# Reading a Nanobody Interface on the InsH Transposase N-Terminal Domain, One Replacement at a Time

The target is the transposase InsH N-terminal domain-containing protein from Eubacteriales, and the chain used here may be just one domain of it. Transposases are enzymes that move DNA elements from place to place. The binder is a nanobody, a single antibody domain that meets its target mainly through three loops: CDR1, CDR2 and CDR3.

Target sequence: MSFVPNDVNNEQLSLFDSFTGLTEREQRVLSKSWAKPFAEIIFPAIDETPFAALYSIKSSRPNTPVNVLVGASVLQQLTNQSDDEINESLLFDIRYQYALHTTSFQEQPLSDRSLGRFRARCNAYYDETGVDLLHDAVMSLL

Starting nanobody sequence: QVQLVESGGGLVQPGRSLRLSCAASGYDISIFKMAWYRQAPGKQRELVASINAVGRTDYADSVKGRFTISRDNGKNTVYLQMNSLKPEDTAVYYCNVEIIDYWGQGTQVTVSS

The predicted pose of the binder on its target:
Amino acid sequence: MSFVPNDVNNEQLSLFDSFTGLTEREQRVLSKSWAKPFAEIIFPAIDETPFAALYSIKSSRPNTPVNVLVGASVLQQLTNQSDDEINESLLFDIRYQYALHTTSFQEQPLSDRSLGRFRARCNAYYDETGVDLLHDAVMSLL
Amino acid sequence: QVQLVESGGGLVQPGRSLRLSCAASGYDISIFKMAWYRQAPGKQRELVASINAVGRTDYADSVKGRFTISRDNGKNTVYLQMNSLKPEDTAVYYCNVEIIDYWGQGTQVTVSS
Repeated sequence: MSFVPNDVNNEQLSLFDSFTGLTEREQRVLSKSWAKPFAEIIFPAIDETPFAALYSIKSSRPNTPVNVLVGASVLQQLTNQSDDEINESLLFDIRYQYALHTTSFQEQPLSDRSLGRFRARCNAYYDETGVDLLHDAVMSLL
Repeated sequence: QVQLVESGGGLVQPGRSLRLSCAASGYDISIFKMAWYRQAPGKQRELVASINAVGRTDYADSVKGRFTISRDNGKNTVYLQMNSLKPEDTAVYYCNVEIIDYWGQGTQVTVSS
């Protein structure tokens, strides 16, 4: 799996946007929720660059967006949710999709195993180098 | 944008109680860790208490057992109940949304006989 930063090439896949499909009232309520400051302040501050070390340059298949993985990990810490709970939230709660900039995705990018695989990559890297990429990224945002 | 407004400060005698409020407007802050800090004249700002989204709290040793932080997400508000006040508690008290680093203007608490 190769490293690609959050993929701007997926813009064509976003003919539907789950935010713009909401009523005006629903958009207003969402825009006053916790998701707004998360989306505008926390999510853009995620630095994906250090995570390139986890991925091979040999594969043409893009990785799961690292900013979404890190952002979901931050939300998981803030809300004390399990992997299953945060995955369900991303699937069914537009506040989570908005916070993580995934309202334009045709399909939400996290599968049941995405966070677990991501942590396993970070753990293997920690075992080799002593650097805890995910811990450092999350703590830099807190 | 978020605005934080602290209230409830004042002049009180030692041993009395005050309840500070921090009302947030603009956005729902229910998932964020909230904190109270204080700054006495000539001192550095210090953490007093914090509360996370699920209600877990942490306190500075100097206030443990006397102060209680709480939150009411329905009112988008965080509270600091300050019991058994001492002159050493005299300070400007500030509310903070930690991860997004928003601060209120502060409210003065003066404990003096």

Residues are numbered sequentially along each chain as shown, not by an antibody scheme. All structures and outcomes here are computed, not measured: each effect comes from comparing how a structure prediction model scores the interfaces. Whether any of these designs really binds is unknown.

## The site and the three loops

The target offers a mostly helical surface. Much of it is greasy, with Trp34, Pro37, Ile41, Ile42, Leu78 and Leu141 exposed to the binder, while Lys32 and Lys36 add positive charge at one side.

In the starting model, CDR1 does much of the work. The binder's Tyr27 lies against the target's Lys32, Lys36 and Pro37. Its Asp28 pairs backbone to backbone with Lys32 and Trp34 and also touches Ser33. Its Ile31 rests on Trp34 and Thr79, and its Phe32 on Trp34 and Pro37. From CDR2, the binder's Val54 meets the target's Asn80. From CDR3, the binder's Ile99 reaches Ile42, Leu78, Leu141 and Leu142, and its Ile100 covers Ile41 and Ile42.

Each mutant below is built on the current lead, which at first is the starting design.

## The CDR1 and CDR2 surface

Predict the consequence of Gly26Lys, at the start of CDR1, for target engagement.

Result: Probably no real change in engagement, so the current lead stays. Gly26 only grazes the target's Lys32, and Lys26 does the same. A long, positively charged side chain next to another lysine could be unwelcome, but here it probably points into water and matters little.

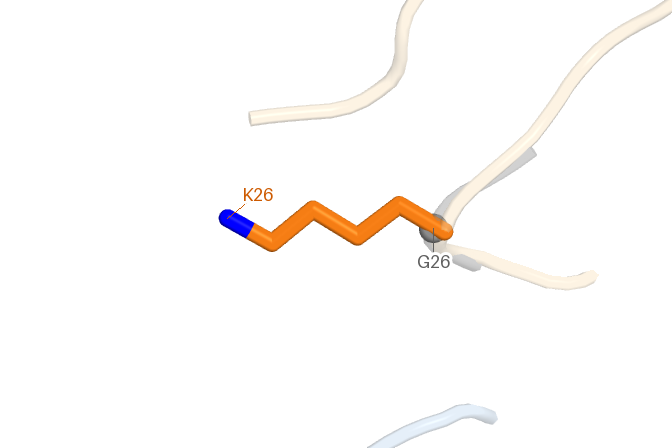
Gly26Lys, with the old side chain in gray and the new one in orange; target residues are drawn in blue, but none is close enough to appear here. Throughout, dashed lines are the polar contacts of just the one model drawn; the text counts only contacts that most of the models share.

What is the net effect on binding when the current lead takes the Tyr27Phe replacement in CDR1, which removes only a hydroxyl group?

Result: A net loss in predicted binding, and the lead is unchanged. Tyr27 sits against the target's Lys32, Lys36 and Pro37, whereas the model gives Phe27 no clear placement. The ring is still there, so the polar hydroxyl may be what helps tyrosine settle beside two lysines.

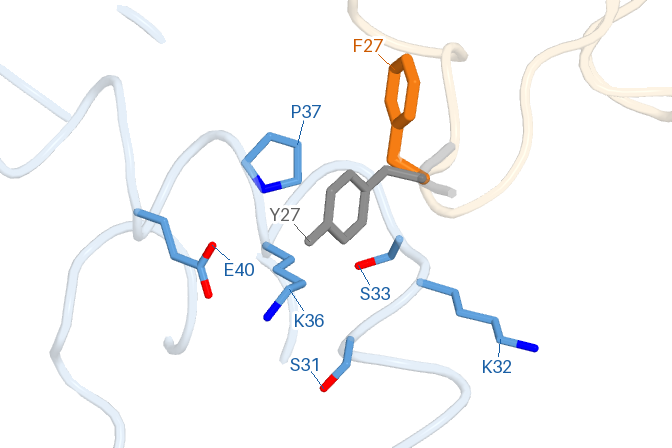
Tyr27Phe, drawn with the target's Lys32, Lys36 and Pro37 among its neighbors.

Claim: the Ala53Tyr mutant, which puts a large aromatic side chain in CDR2, is a better binder than the current lead. Agree or disagree?

Result: Disagree; it is predicted to bind far worse, and the lead stays. Ala53 makes only slight contact with the target's Leu78. Tyr53 is much bigger, and its position is not predicted with confidence. Size is the likely problem, as if there were little spare room here.

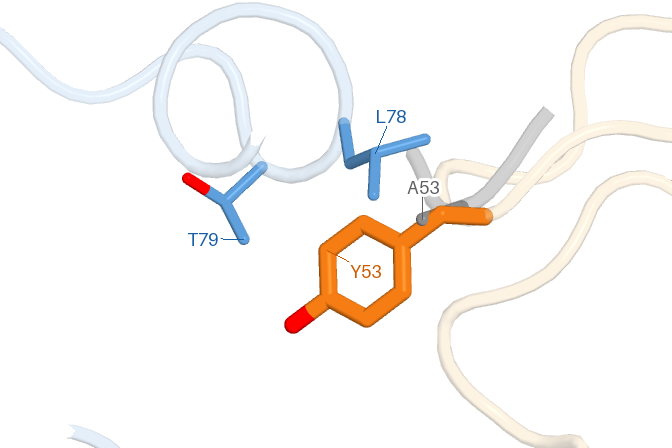
Ala53Tyr, drawn with the target's Leu78 and Thr79.

Would a mutant carrying both Tyr27Phe and Ser30Trp, two CDR1 replacements, be a stronger or a weaker candidate for binding the target?

Result: Much weaker, by prediction, so the lead is kept. Tyr27 loses its well-defined place over the target's Lys32, Lys36 and Pro37, and Ser30, which lightly touches Trp34, becomes a bulky tryptophan with no settled position. Tyr27Phe alone is also predicted to be worse, though by less, so Trp30 may add to the harm. This pair cannot prove it.

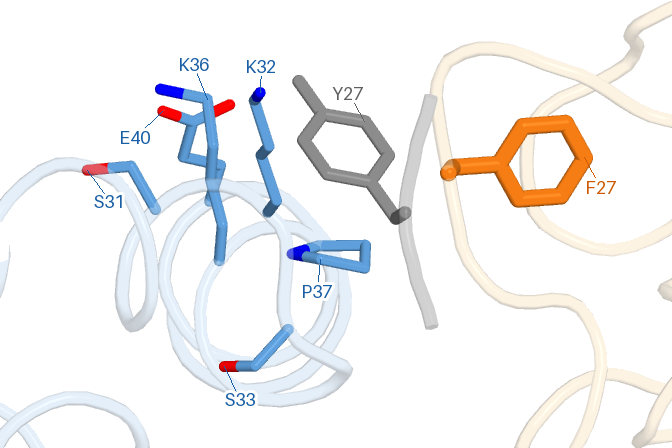
The Tyr27Phe part of the double mutant, drawn with the target's Lys32, Lys36 and Pro37 among its neighbors.

Predict the consequence of combining Gly26Tyr with Phe32Glu, both in CDR1, for target engagement.

Result: Probably much weaker engagement, and the lead does not change. Phe32 rests on the target's Trp34 and Pro37, and neither Glu32 nor Tyr26 is placed reliably. A negative charge is a poor match for that greasy pair, which may explain much of the loss, but the two replacements are not tested apart.

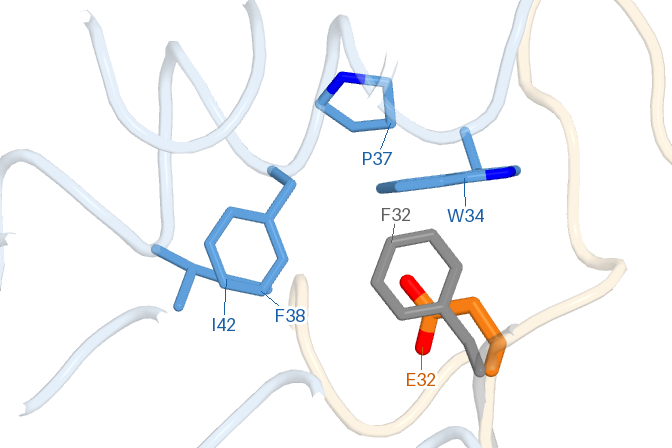
Phe32Glu, with the mutant laid onto the earlier design's pose, near the target's Trp34, Pro37, Phe38 and Ile42.

What is the net effect on binding when the current lead gains Tyr27Leu in CDR1 together with Arg56Lys in CDR2?

Result: A large net loss in predicted binding; the lead stays. Arg56 has no steady contact to lose, while Tyr27 has three target neighbors: Lys32, Lys36 and Pro37. Leu27 is greasy but lacks both the ring and the hydroxyl, and the model cannot place it with confidence. That makes position 27 the likelier source of trouble, though the share of each replacement remains open.

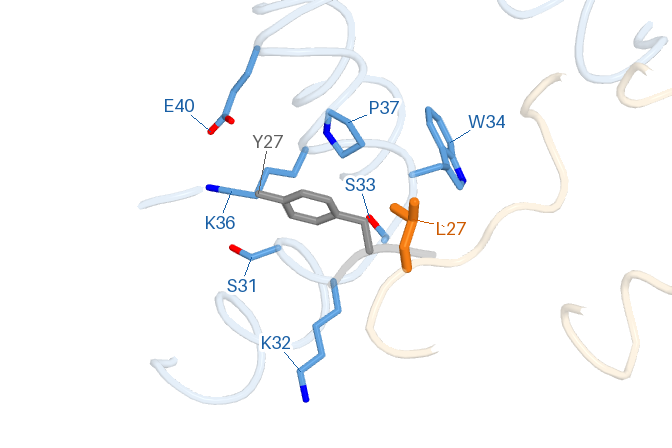
Tyr27Leu, drawn with the target's Lys32, Trp34, Lys36 and Pro37 among its neighbors.

Claim: the Tyr27Arg mutant, with a positive charge in CDR1, is a better binder than the current lead. Agree or disagree?

Result: Disagree; the prediction is far worse binding, and the lead holds. Tyr27's contacts with the target's Lys32, Lys36 and Pro37 give way to an arginine without a dependable position. Like charges repel, so an arginine facing two lysines is probably a bad fit.

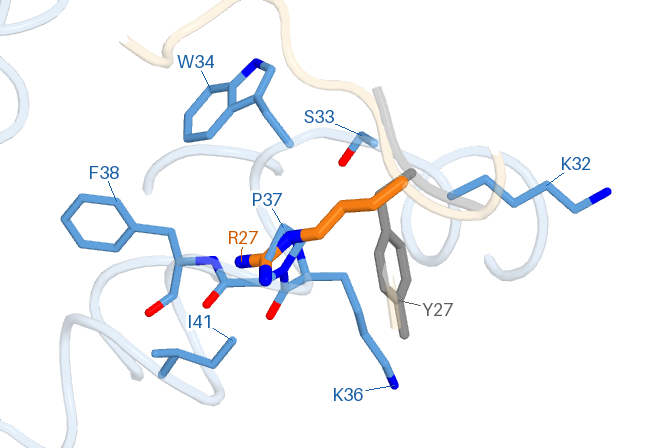
Tyr27Arg, with the mutant laid onto the earlier design's pose, near the target's Lys32, Trp34, Lys36 and Pro37.

Would the Ala53Met mutant, with a long and flexible greasy side chain in CDR2, be a stronger or a weaker candidate for binding the target?

Result: Weaker, it seems from the model, and the lead remains. Ala53's light touch on the target's Leu78 is not replaced by any well-defined contact from Met53. Methionine should suit a greasy neighbor such as leucine, so its extra size is the more likely difficulty.

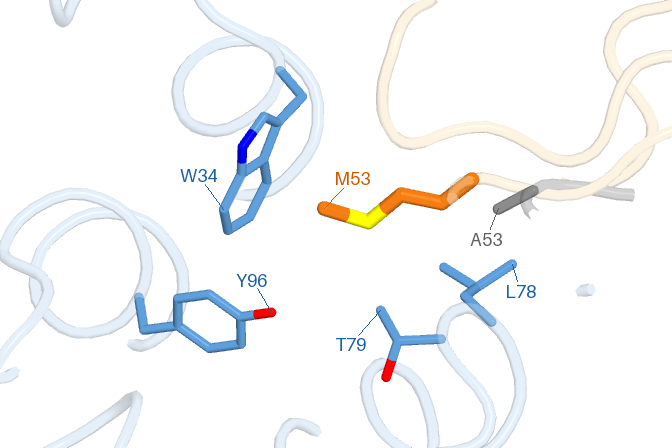
Ala53Met, drawn with the target's Trp34, Leu78, Thr79 and Tyr96.

Predict the consequence of Tyr27Ile, a branched greasy side chain in CDR1, for target engagement.

Result: Probably weaker engagement, so the lead is not replaced. The contacts of Tyr27 with the target's Lys32, Lys36 and Pro37 are again left without a confident substitute. Isoleucine has neither a ring nor a polar group, and greasiness alone does not seem to be enough beside the lysines.

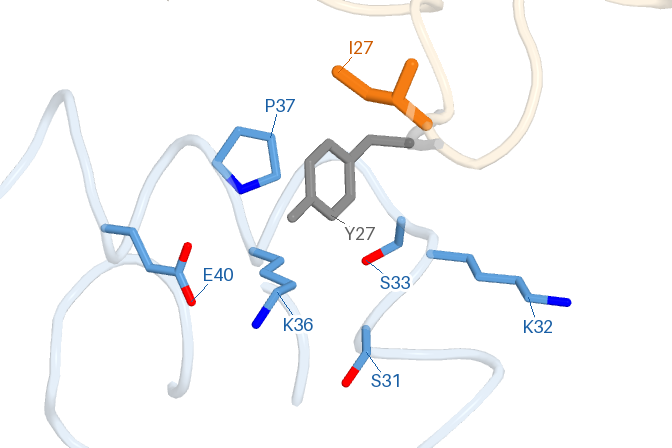
Tyr27Ile, drawn with the target's Lys32, Lys36 and Pro37 among its neighbors.

What is the net effect on binding when Ser30Phe places an aromatic ring in CDR1 of the current lead?

Result: A large net loss in predicted binding; the lead stands. Ser30 just brushes the target's Trp34. Phe30 might be expected to enjoy an aromatic neighbor, yet the model finds it no stable position. The likely reason is bulk, where a small side chain fits.

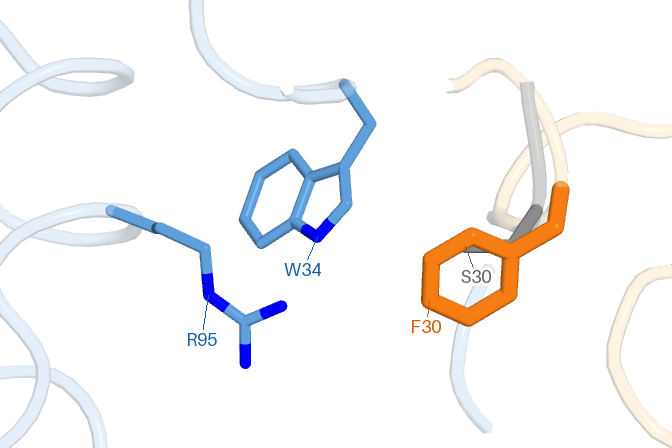
Ser30Phe, with the mutant laid onto the earlier design's pose, near the target's Trp34 and Arg95.

Claim: the Ala53Glu mutant, with a negative charge in CDR2, is a better binder than the current lead. Agree or disagree?

Result: Disagree; it is predicted to bind far worse, and the lead stays. Ala53 has only its slight contact with the target's Leu78, and Glu53 gains nothing the model is sure of. Glutamate is both larger than alanine and charged, and either trait could count against it beside a leucine.

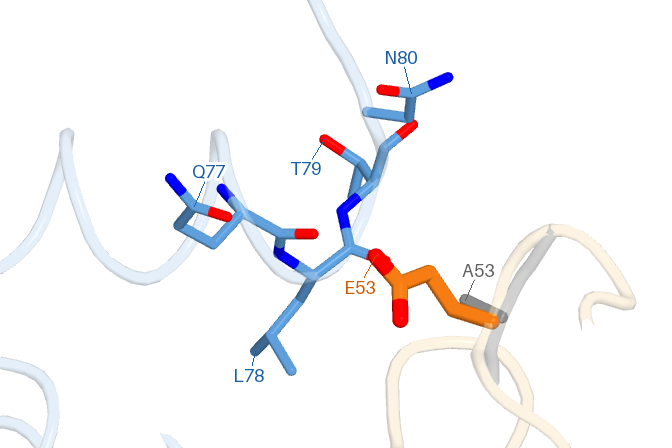
Ala53Glu, with the mutant laid onto the earlier design's pose, near the target's Gln77, Leu78, Thr79 and Asn80.

## The tip of CDR3

Would the Ile100Leu mutant, which reshapes a greasy CDR3 side chain without changing its size, be a stronger or a weaker candidate for binding the target?

Result: Stronger, it seems from the prediction, and this mutant becomes the current lead. Ile100 covers the target's Ile41 and Ile42; Leu100 keeps both and adds Pro37. The binder's Tyr102 also comes to rest on Ile41. The wider greasy contact plausibly accounts for the gain.

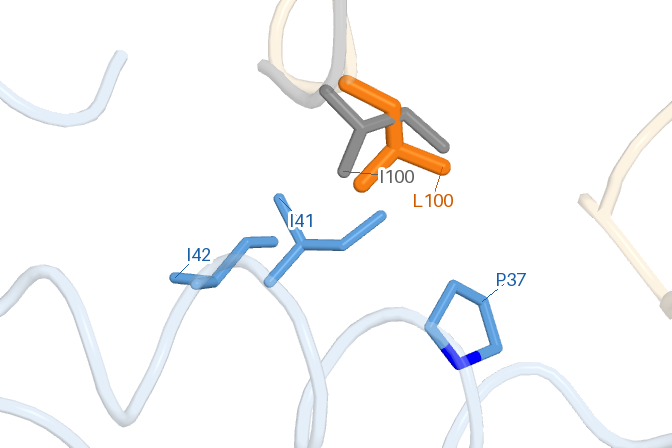
Ile100Leu, drawn with the target's Pro37, Ile41 and Ile42.

## The aromatic position in CDR1

Predict the consequence of Phe32Tyr, which adds a hydroxyl group to the ring in CDR1, for target engagement.

Result: Probably stronger engagement, and the lead now carries Tyr32 as well as Leu100. Phe32 touches the target's Trp34 and Pro37. Tyr32 keeps those contacts, reaches Leu78, and its side chain hydrogen-bonds to the backbone of Trp34 and Phe38. The ring still suits the greasy surface, while the new hydroxyl probably supplies the polar contacts.

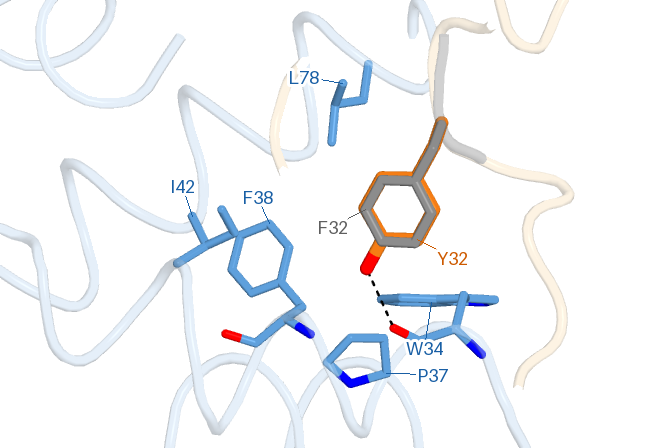
Phe32Tyr, drawn with the target's Trp34, Pro37, Phe38, Ile42 and Leu78.

## The CDR2 contact with Leu78 and Thr79

What is the net effect on binding when the current lead takes Ala53Ser in CDR2 and Asp101Asn in CDR3?

Result: A net gain in predicted binding, so both replacements are carried forward. Ala53 barely meets the target's Leu78, whereas the side chain of Ser53 hydrogen-bonds to that residue's backbone. Residue 101 has no steady target contact before or after. Serine's small polar group offers a visible reason for the gain, but the pair is not separated, so Asn101 may contribute too.

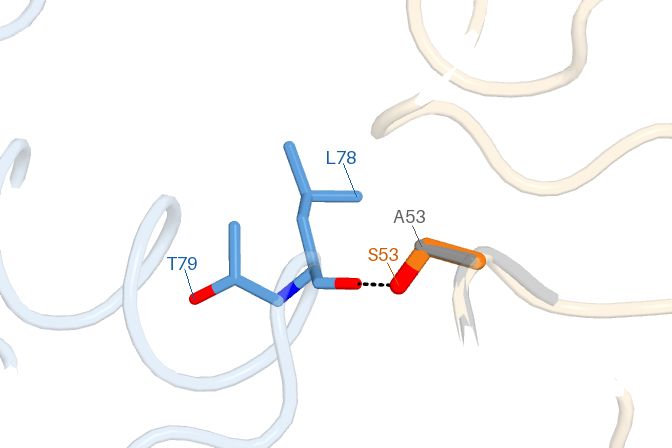
Ala53Ser, drawn with the target's Leu78 and Thr79.

Claim: the mutant with Ser53Leu and Val54His, neighboring replacements in CDR2, is a better binder than the current lead. Agree or disagree?

Result: Disagree; the model predicts far worse binding, and the lead is kept. Leu53 now lies against the target's Thr79, and the side chain of His54 hydrogen-bonds to the backbone of Thr79. In exchange, the hydrogen bond from Ser53 to Leu78 and the contact between Val54 and Asn80 are gone, and the binder's Tyr27 lets go of the target's Ser31. The new contacts apparently do not repay those losses, and the blame cannot be divided between the two.

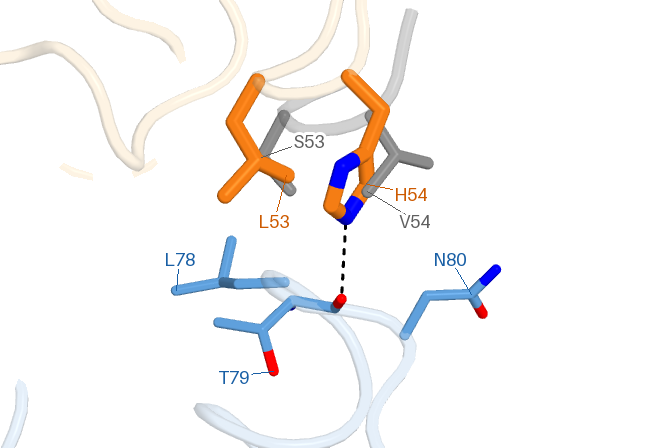
Ser53Leu and Val54His, drawn with the target's Leu78, Thr79 and Asn80.

Would the Ser53Phe mutant, with a large aromatic side chain in CDR2, be a stronger or a weaker candidate for binding the target?

Result: Weaker, it seems from the prediction, and Ser53 stays in the lead. The hydrogen bond from Ser53 to the backbone of the target's Leu78 disappears, and Phe53 rests on Thr79 instead. Phenylalanine has no polar group in its side chain to restore that bond, which probably costs more than the new contact returns.

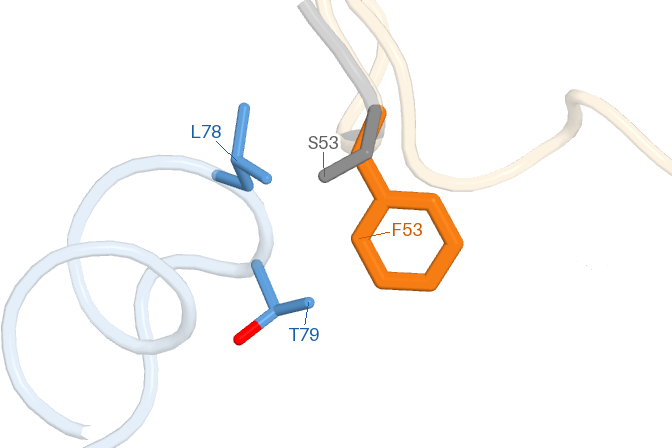
Ser53Phe, drawn with the target's Leu78 and Thr79.

## Greasy contacts in CDR1 and CDR3

Predict the consequence of Ile31Phe, a larger and aromatic side chain in CDR1, for target engagement.

Result: Probably much weaker engagement; the lead does not change. Ile31 rests on the target's Trp34 and Thr79, but Phe31 has no position the model trusts. Both side chains are greasy, so the ring's greater size is the likelier fault.

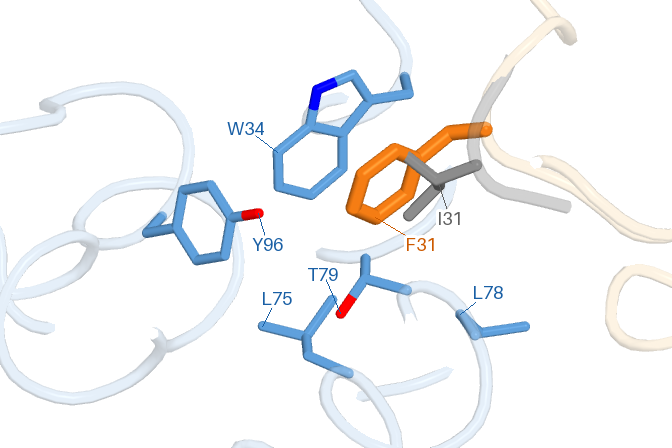
Ile31Phe, drawn with the target's Trp34, Leu75, Leu78, Thr79 and Tyr96.

What is the net effect on binding when Tyr102Leu removes an aromatic ring from CDR3 of the current lead?

Result: No net effect, according to the prediction, and the lead stays as it is. Tyr102 makes only marginal contact with the target's Ile41, and Leu102 makes no steady one. With so little resting on this side chain, its loss is probably cheap.

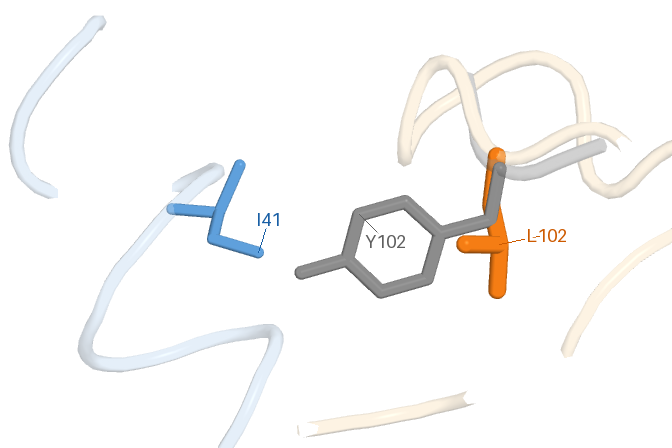
Tyr102Leu, drawn with the target's Ile41.

## The complete interface

The best design overall carries Phe32Tyr, Ala53Ser, Ile100Leu and Asp101Asn.

Final nanobody sequence: QVQLVESGGGLVQPGRSLRLSCAASGYDISIYKMAWYRQAPGKQRELVASINSVGRTDYADSVKGRFTISRDNGKNTVYLQMNSLKPEDTAVYYCNVEILNYWGQGTQVTVSS

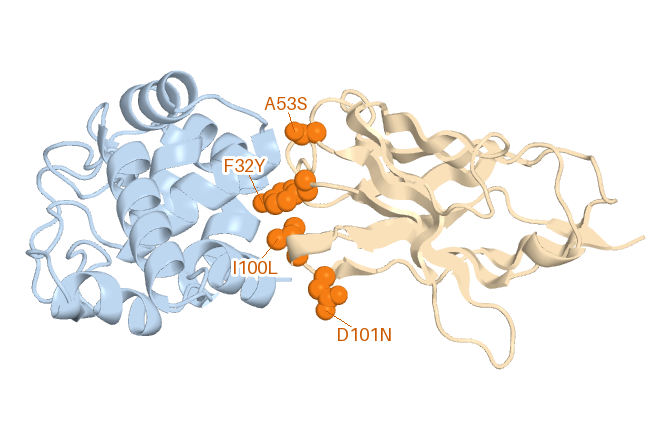
The whole final complex, with the target in pale blue, the binder in pale orange, and the side chains that differ from the start shown as orange spheres.

It is predicted to bind far better than the starting design, with a confidently modelled interface. That is still a computed result, not evidence of real binding.

## What this target wants from a binder

The predictions favor a CDR1 that covers the target's Trp34 and Pro37 while respecting its lysines. At binder position 27, tyrosine is preferred: phenylalanine, isoleucine and arginine all look worse, as does leucine when paired with Arg56Lys. Position 31 favors isoleucine over the larger phenylalanine. Position 32 favors an aromatic ring with a hydroxyl that can reach the target's backbone; glutamate looks poor there, though it is tested only alongside Gly26Tyr. Position 30 favors a small side chain: phenylalanine is strongly disfavored, and tryptophan appears only in a losing pair.

In CDR2, position 53 favors something small. Serine adds a hydrogen bond to the backbone of Leu78, although its benefit is never separated from that of Asp101Asn. Tyrosine, methionine, glutamate and phenylalanine all look worse, and leucine fails alongside Val54His. Keeping valine at position 54, against Asn80, is reasonable but not tested on its own.

In CDR3, leucine at position 100 is favored over isoleucine for covering Pro37, Ile41 and Ile42. Ile99 supports the same greasy patch, and Asp28 in CDR1 supplies backbone pairing, but neither is varied. Positions 26 and 102 look more forgiving, since Gly26Lys and Tyr102Leu change little.

Overall, the predictions favor greasy side chains that fit closely, with hydroxyls where the target's backbone is within reach. They advise against extra bulk at positions 30, 31 and 53, and against positive charge facing Lys32 and Lys36.